How does a small protein grip a surface that offers it few side chains to hold? This site on a carbohydrate kinase PfkB domain-containing protein from Actinomycetota centres on a glycine-rich helix, bordered by leucines, methionines and a few acidic residues. A binder must cover that largely nonpolar ground while accommodating the charges and backbone groups around it.

The target sequence is: MAVGNLDECEIATGVREPRACAEALIEAGVELAVVKQGPKGVLAVHRDGTTAEVPPVPVEVVNGLGAGDAFGGSLCHGLLAGWELERTMRYANAAGALVASRLACSSAMPTLDEVEDLVARG

The starting design, a minibinder of 63 residues in three helices, is: SRRLVRSYFRSLAKRILRFARRNGLDARDEFMNSFKGMSRFFPGDDDIEFLEEFREIFKELAR

Structure prediction before any mutation:
């Protein structure tokens, strides 16, 4: 599985267009390619042809520290729970956005309930 | 699936090691920061085994 923003994916593939980048990763042997596009949301492409495009969560970014780990952990949770790709991507994107915006009561990490509330709004 | 999660752990461990080496940081500290940040979202009622697998993958790659 490959997870990265457009800059990281361009370094890995030589292309910047999100879908072409995801397809290049799949062709190189990746099973699931996840391209984080910031204000354009998240694109996920599975080797089996399943695709999910998730819109951005409309939040003001205050500090991105920890947002990647929140995205990654939530992504893993959805995969282990057997969720469909789109549900998993919506959850992970919301978790990352919540941390980046500091909407949670804690300064760093939201609860799972806070993430679910944000998914429901978006 | 567990296979995708293991693939993610391996990729992430490699990036942590590269980042720490490039910046003169302690790789174990960087791993623990990522581990803690992920763990809050990762193991609802589920498997501490997967968290330990991430730690073991990191140890293997750090040798």
């Amino acid at each position: 599985m490959a997870v990265g923003n457009l800059d990281e994916c361009e370094i890995a593939t030589g292309v910047r267009e999100p879908r072409a980048c995801a397809e290049a990763l799949i062709e190189a042997g990746v099973e699931l390619a996840v391209v984080k596009q910031g204000p354009k949301g998240v694109l996920a492409v599975h080797r089996d042809g399943t695709t999910a495009e998730v819109p951005p969560v409309p939040v003001e970014v205050v500090n991105g520290l920890g947002a990647g780990d929140a995205f990654g952990g939530s992504l893993c949770h959805g995969l282990l729970a057997g969720w469909e790709l789109e549900r998993t991507m919506r959850y992970a994107n919301a978790a990352g956005a919540l941390v980046a915006s500091r909407l949670a009561c804690s300064s760093a990490m939201p609860t799972l309930d806070e993430v679910e509330d944000l998914v429901a709004r978006g | 699936s567990r296979r995708l999660v293991r693939s993610y752990f391996r990729s992430l461990a490699k990036r942590i090691l590269r980042f720490a080496r490039r910046n003169g940081l302690d790789a174990r500290d960087e791993f623990m920061n990522s581990f803690k940040g992920m763990s809050r979202f990762f193991p609802g009622d589920d498997d501490i085994e997967f968290l330990e697998e991430f730690r073991e993958i990191f140890k293997e790659l750090a040798r």

Every structure and effect described here is computed rather than measured, with each effect resting on how a predicted interface scores.

At the outset, the binder's first helix lays Leu4, Val5 and Tyr8 against the target, while its second helix sets Met38 and Phe41 beside target Gly73. Each variant carries two or more binder mutations and is compared with the working design, the best one so far.

The first variant is Leu4His/Val5Ala/Arg15Lys/Arg40Tyr. Binder Leu4 rests against target Glu31, Leu32 and Leu79, and Val5 against target Cys76, Leu79 and Leu80. Arg15 hydrogen-bonds to the backbone of target Val3, and Arg40 lies on target Met109. The variant is a far poorer predicted binder, with no reliable placement on the target. Loss of nonpolar packing along the first helix is a plausible cause, although no single mutation can be blamed.

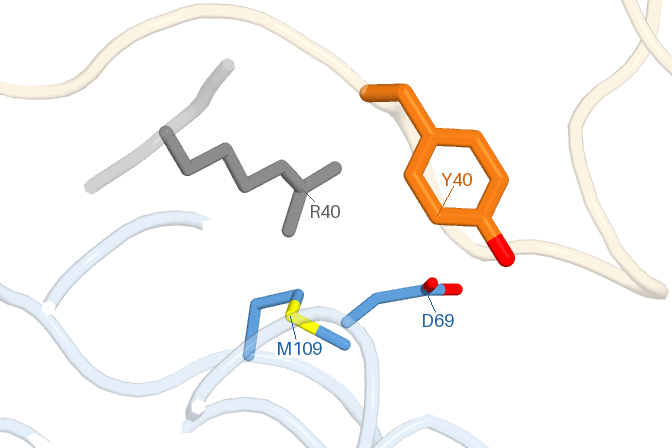
Arg40Tyr is overlaid on the earlier design's pose near target Asp69 and Met109, with the old side chain gray, the new one orange and target residues blue. Only one of the repeated predictions is pictured each time, with dashes for its possible hydrogen bonds; the description keeps to bonds found in a majority of the models.

Gly37Arg/Pro43Gln changes a second-helix glycine that grazes target Asp69 and Met109, and a loop proline with no lasting contact. The pair is predicted to boost binding and enters the working design. Arg37 lies along target Gly66, Asp69 and Met109 and forms a salt bridge with the aspartate, while Gln43 reaches target Leu112. Arginine probably suits this spot because it offers a hydrocarbon stem to the methionine and a positive tip to the acid, though either mutation could supply the gain.

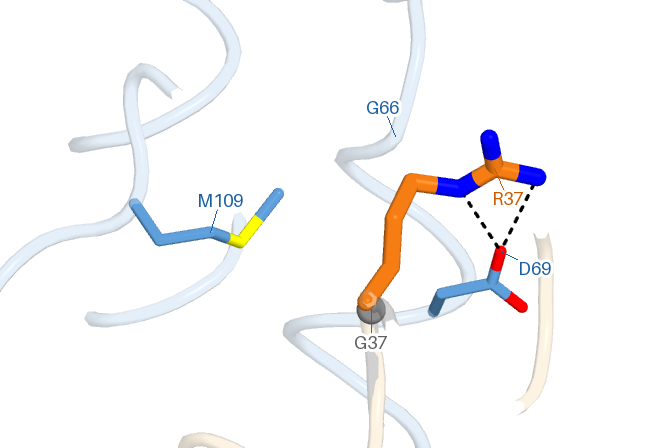
Gly37Arg is shown with target Gly66, Asp69 and Met109.

In Tyr8Phe/Ser34Thr, the original tyrosine sits among target Met1, Val3, Gly72 and Cys76, and the serine hydrogen-bonds to target Asp69. Predicted affinity falls. Phe8 keeps the same neighbours, but Thr34 only brushes the aspartate. The lost hydrogen bond is a likely reason, though the missing tyrosine hydroxyl may also matter.

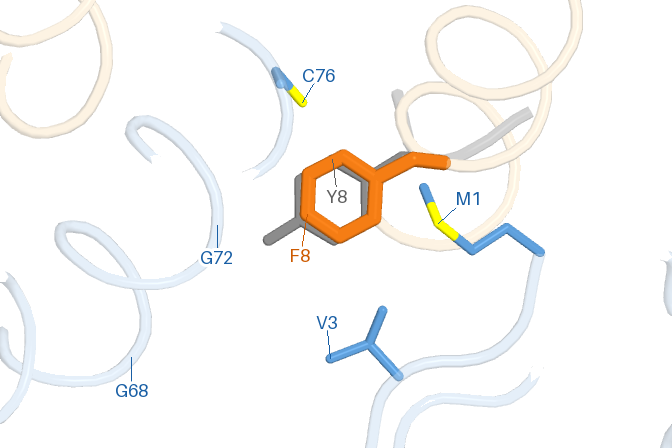
Tyr8Phe is shown among target Met1, Val3, Gly68, Gly72 and Cys76.

Arg2Asn/Arg3Ser/Tyr8Met replaces the same tyrosine along with Arg2, which skims target Leu80, and Arg3, which forms a salt bridge with target Glu31. This variant is predicted to bind far worse, and its position on the target is uncertain. Trading a rigid ring for a flexible chain while removing a charge pair may leave the first helix poorly anchored.

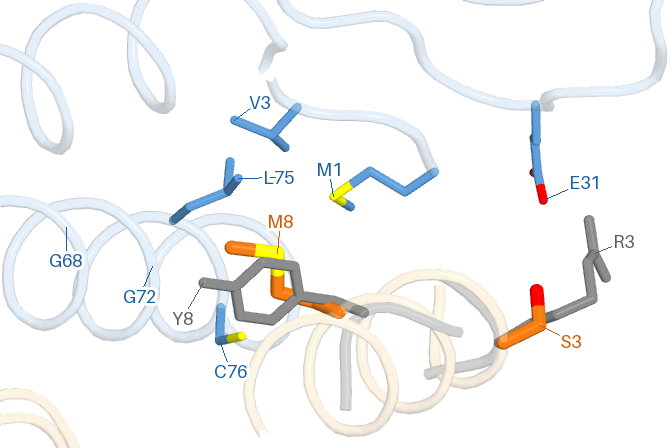
Tyr8Met and Arg3Ser appear with target residues including Met1, Val3, Glu31 and Cys76.

Next comes Ser1Met/Phe41Tyr/Phe42Val/Gln43Val. Binder Ser1 shares a backbone hydrogen bond with target Leu79, and Phe41 nestles among target Ala70, Gly73, Ser74, Ala95, Met109 and Pro110. In the following loop, Phe42 covers target Gly73, Cys76 and Leu80, and Gln43 meets target Leu112. The result is far inferior by the score. The new methionine touches target Leu79, but Tyr41 loses target Ser74 and Ala95, Val42 keeps only target Gly73, and Val43 disengages. Binder Arg15 also loses its hydrogen bond. The mostly nonpolar pocket may resist an added hydroxyl, while the shorter loop side chains cover less surface.

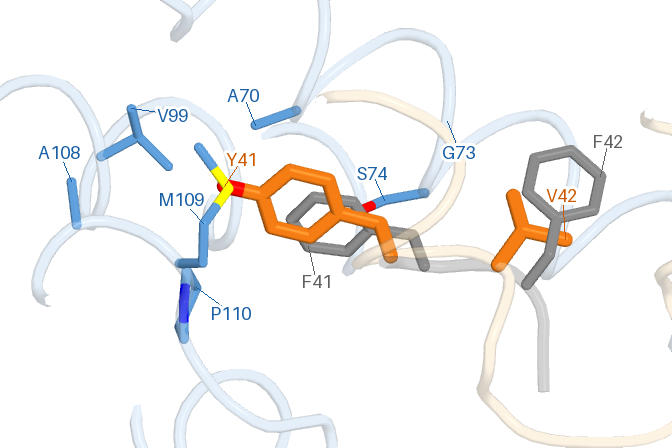
Phe41Tyr and Phe42Val are drawn with target residues including Ala70, Gly73, Ser74, Met109 and Pro110.

Leu4Met/Met38Phe alters the leucine beside target Glu31, Leu32 and Leu79, and the methionine over target Asp69 and Gly73. Together they are predicted to diminish binding. Met4 additionally reaches target Met1, Phe38 shifts to target Gly72, Gly73 and Cys76, and the salt bridge from binder Arg3 to target Glu31 disappears. The new packing apparently fails to repay what it disturbs.

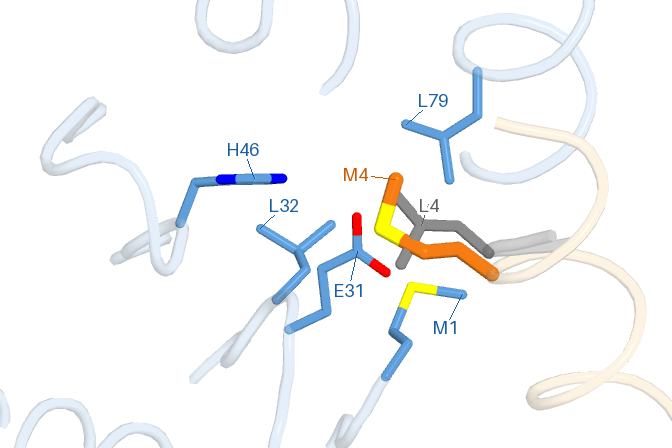
Leu4Met is shown with target Met1, Glu31, Leu32, His46 and Leu79.

Leu17Ile/Gly44Asn/Asp46Arg involves residues of the first helix, a loop and the third helix, none in regular contact with the target. The variant is a better predicted binder and becomes the working design. Of the new side chains only Arg46 reaches the target, grazing Leu80, but nearby contacts shift. Binder Arg40 now hydrogen-bonds to the backbone of target Met109, and Phe41 touches target Leu112 and bonds through its own backbone to target His77. Meanwhile binder Phe42 leaves target Gly73, and binder Asp47 gives up a hydrogen bond to target His77. The benefit seems indirect, perhaps a resettling of the loop.

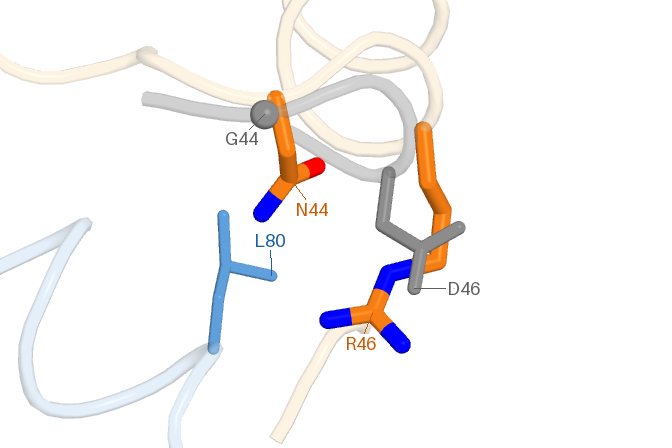
Asp46Arg and Gly44Asn are shown with target Leu80.

Tyr8Asn/Arg15Ile/Arg46Met changes the ring beside target Gly72, the arginine that bonds to target Val3 and currently pairs with target Glu8, and the arginine near target Leu80. Predicted affinity falls steeply, and no dependable bound arrangement emerges. Asparagine is probably too small and polar to replace the ring, and an isoleucine side chain cannot donate a hydrogen bond.

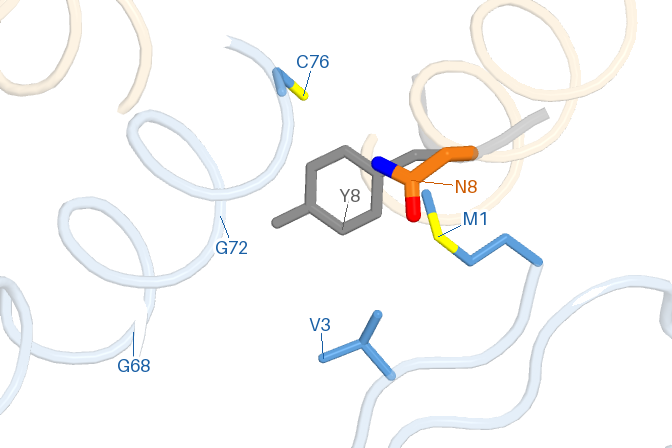
Tyr8Asn is overlaid on the earlier design's pose among target Met1, Val3, Gly68, Gly72 and Cys76.

Of the residues changed in Arg28Glu/Arg40Pro/Glu60Arg/Ala62Pro, only Arg40 engages the target, lying against Met109 and bonding to its backbone. This variant is superior by the score, and all four mutations are carried forward. Pro40 still touches the methionine but cannot make the hydrogen bond. Its ring may stiffen the end of the second helix next to binder Phe41, but the contacts alone do not explain the gain.

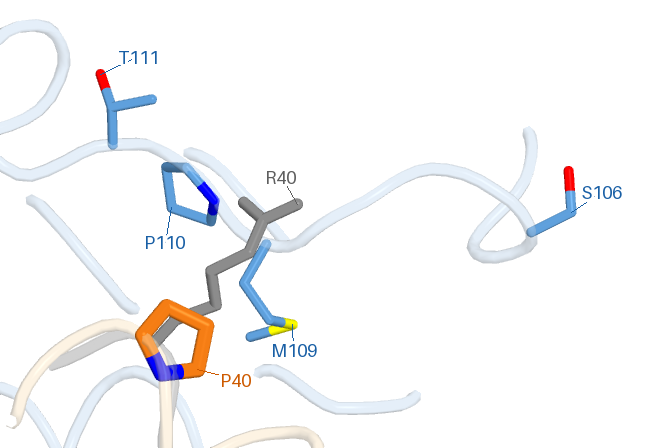
Arg40Pro is shown with target Ser106, Met109, Pro110 and Thr111.

Val5Ile/Phe9Gly/Phe41Tyr/Phe42Val spans two parts of the interface. On the first helix, Val5 lies against target Cys76, Leu79 and Leu80, and Phe9 just reaches target Cys76. Binder Phe41 fills its pocket among target Ala70, Gly73, Ser74, Ala95, Pro110 and Leu112, and Phe42 covers target Cys76 and Leu80. The variant is predicted to bind much worse. Ile5 keeps the valine's partners, but Gly9 and Val42 make no lasting contact, and Tyr41 retains only target Ala70, Ser74 and Ala95. Binder Ser1 loses its backbone bond, and new contacts from binder Gln43 and Arg46 evidently do not compensate. Tyrosine again seems to fit the pocket poorly, and glycine may also loosen the first helix.

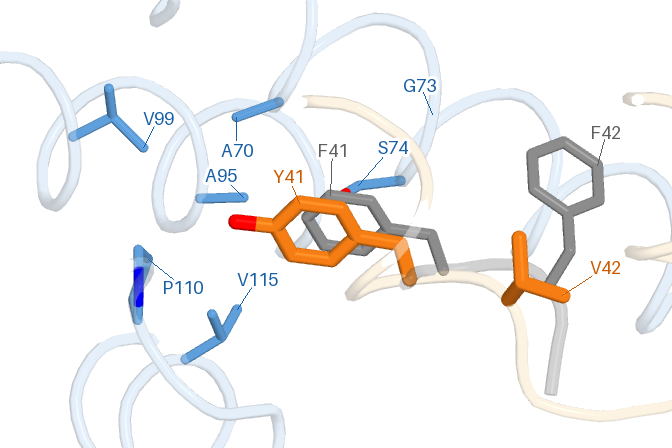
Phe41Tyr and Phe42Val are shown with target residues including Ala70, Gly73, Ser74, Ala95 and Pro110.

Lys14Arg/Asp45Glu/Lys59Glu exchanges charged residues in the first and third helices that have no persistent target partner. Predicted binding is essentially unchanged, and the working design stays as it is. The replacements also remain clear of the target, which probably explains why even a charge reversal has little effect here.

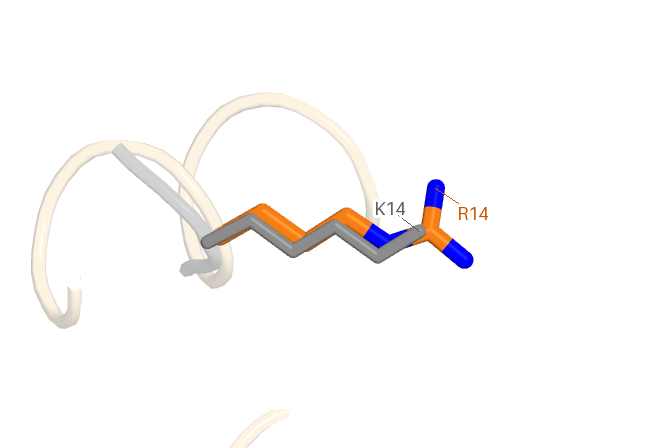
Lys14Arg is shown with no target residue near enough to draw.

Arg2Ile/Lys36Arg/Lys59Glu changes the first-helix arginine that skims target Leu80 and two lysines outside the interface. It is a poorer predicted binder. Ile2 makes the same glancing contact, the other two make none, and binder Arg15 even gains a salt bridge with target Glu8. These contacts do not account for the decline.

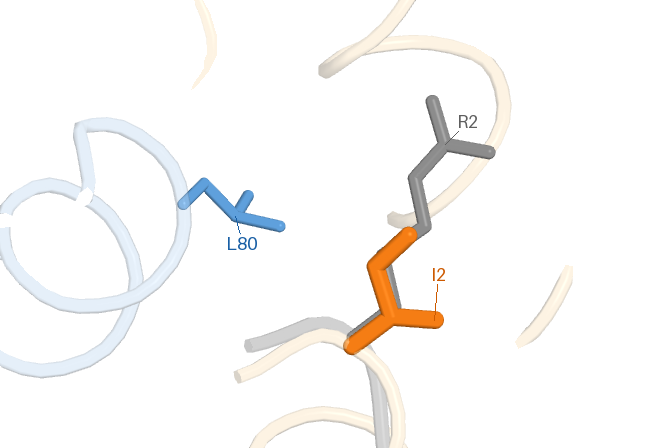
Arg2Ile is shown beside target Leu80.

Leu4His/Tyr8Lys/Phe42Ile replaces the leucine on target Leu32 and Leu79, the tyrosine on target Val3 and Gly72, and the phenylalanine on target Cys76 and Leu80. The combination is predicted to diminish binding sharply, and the binder cannot be placed with confidence. A likely cost is putting polar or charged groups where the first helix meets nonpolar surface.

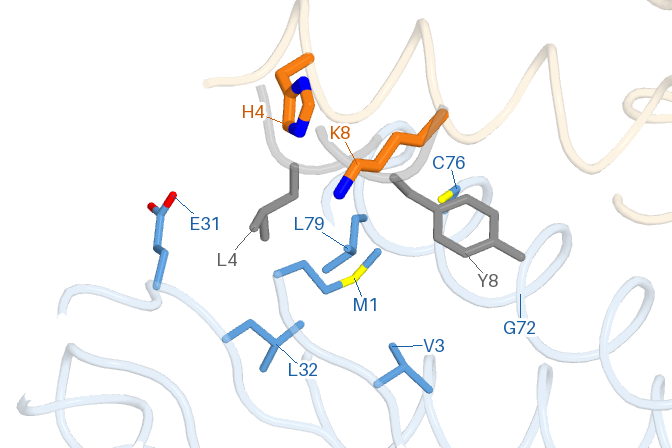
Tyr8Lys and Leu4His appear with target residues including Val3, Glu31, Leu32, Gly72 and Leu79.

Tyr8Trp/Arg15Ala/Ser34Lys alters that tyrosine again, along with the side chains that hydrogen-bond to target Val3 and Asp69. It is far inferior by the score, and the predictions settle on no trustworthy complex. Tryptophan may be too bulky for the space, alanine cannot replace the arginine's bond, and lysine may be too long for the serine's spot despite its complementary charge.

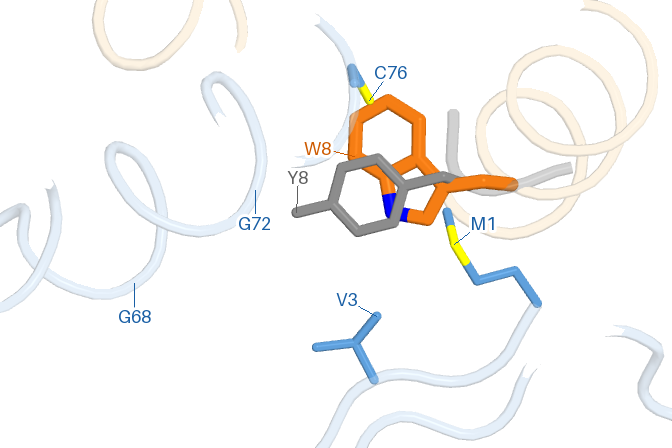
Tyr8Trp is shown among target Met1, Val3, Gly68, Gly72 and Cys76.

Leu4Ile/Arg37His/Phe41Tyr/Phe42Gly changes the leucine on target Leu32 and Leu79, the arginine paired with target Asp69, the phenylalanine in the pocket and its neighbour over target Cys76 and Leu80. Predicted affinity falls a long way. Ile4 trades target Leu79 for target Met1, and His37 keeps the arginine's neighbours without its salt bridge. Tyr41 touches only target Pro110, and Gly42 has no stable partner. Binder Ser1 and Arg15 lose their hydrogen bonds, though Arg46 and Asp47 gain others. Such widespread changes suggest that the whole binder shifts, perhaps because the ring at position 41 no longer seats fully.

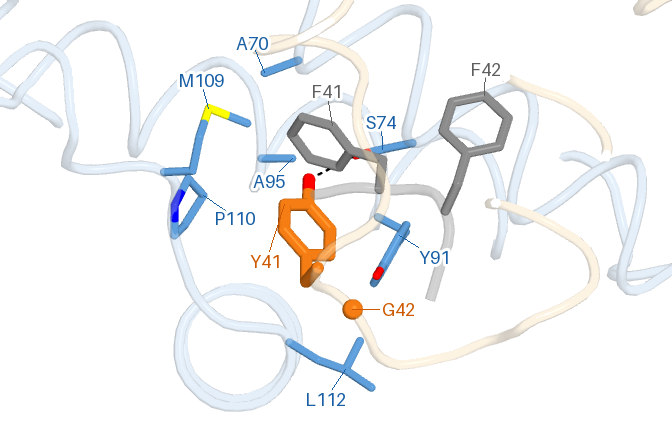
Phe41Tyr and Phe42Gly are shown with the old binder overlaid on the new pose, near target residues including Ala70, Ser74, Ala95, Pro110 and Leu112.

Phe42Ala/Asp45Glu alters the loop phenylalanine on target Cys76 and Leu80 and a third-helix aspartate outside the interface. Predicted affinity holds about level, and the working design is kept. Neither new side chain engages the target, and binder Arg37 and Phe41 lose some contacts, but binder Phe9 now rests on target Cys76 and Gln43 on target His77. These neighbours may make up for the missing ring. The tolerance at position 42 also points to Phe41Tyr as the likelier culprit where both phenylalanines change, although that mutation is never tested alone.

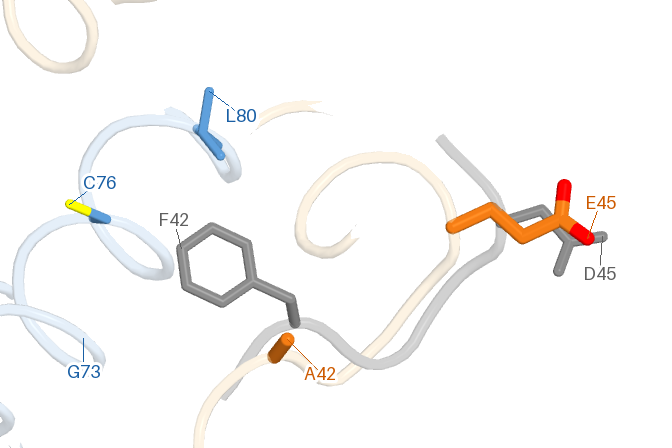
Phe42Ala and Asp45Glu are shown with target Gly73, Cys76 and Leu80.

In Arg3Gln/Val5Tyr, the original arginine pairs with target Glu31, and the valine sits against target Cys76, Leu79 and Leu80. The variant is a much poorer predicted binder. Gln3 finds no steady partner, while Tyr5 keeps the valine's neighbours and adds target Met1. Binder Leu4 leaves target Leu32 and Leu79, and binder Ser1 loses its backbone bond. The large ring probably levers the start of the helix away, with the lost salt bridge adding to the cost.

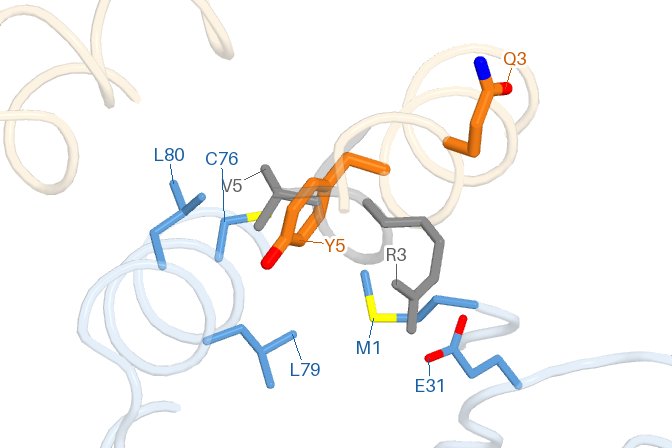
Val5Tyr and Arg3Gln are shown with target Met1, Glu31, Cys76, Leu79 and Leu80.

The best design overall carries Leu17Ile/Arg28Glu/Gly37Arg/Arg40Pro/Pro43Gln/Gly44Asn/Asp46Arg/Glu60Arg/Ala62Pro. It is predicted to bind far better than the starting design, with a confidently modelled interface. Its sequence is: SRRLVRSYFRSLAKRIIRFARRNGLDAEDEFMNSFKRMSPFFQNDRDIEFLEEFREIFKRLPR

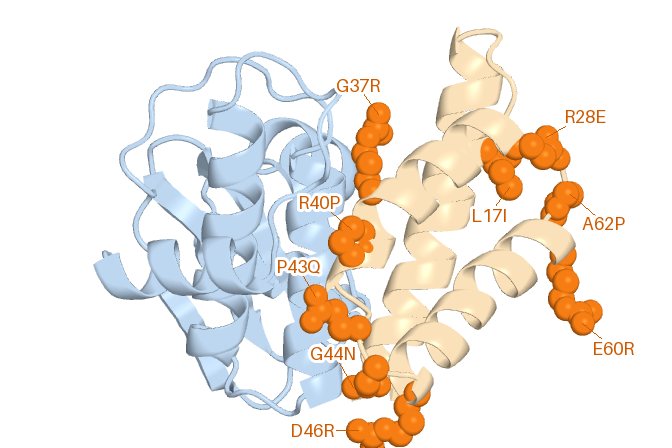
The whole final complex is shown with the target pale blue, the binder pale orange and the side chains that differ from the start as orange spheres.

For this target, the predictions favor two aromatic anchors: binder Tyr8 over target Val3, Gly72 and Cys76, and binder Phe41 in the pocket lined by target Ala70, Ser74, Ala95 and Pro110. Around them they favor moderately sized nonpolar side chains, with binder Leu4 and Val5 on the target's leucines and Met38 over its glycine-rich helix. Polar partners complete the rim: binder Arg3 for target Glu31, Arg15 for the backbone of target Val3, and Ser34 and Arg37 for target Asp69. The predicted gains all preserve the original core while changing its edges and more distant positions, and binder position 42 can tolerate alanine.

Because the mutations come in groups, the cautions are inferences. The predictions argue against replacing binder Tyr8, adding a hydroxyl to Phe41, putting a polar side chain at position 4 or a bulky ring at position 5, and giving up the hydrogen bonds and salt bridges at the rim.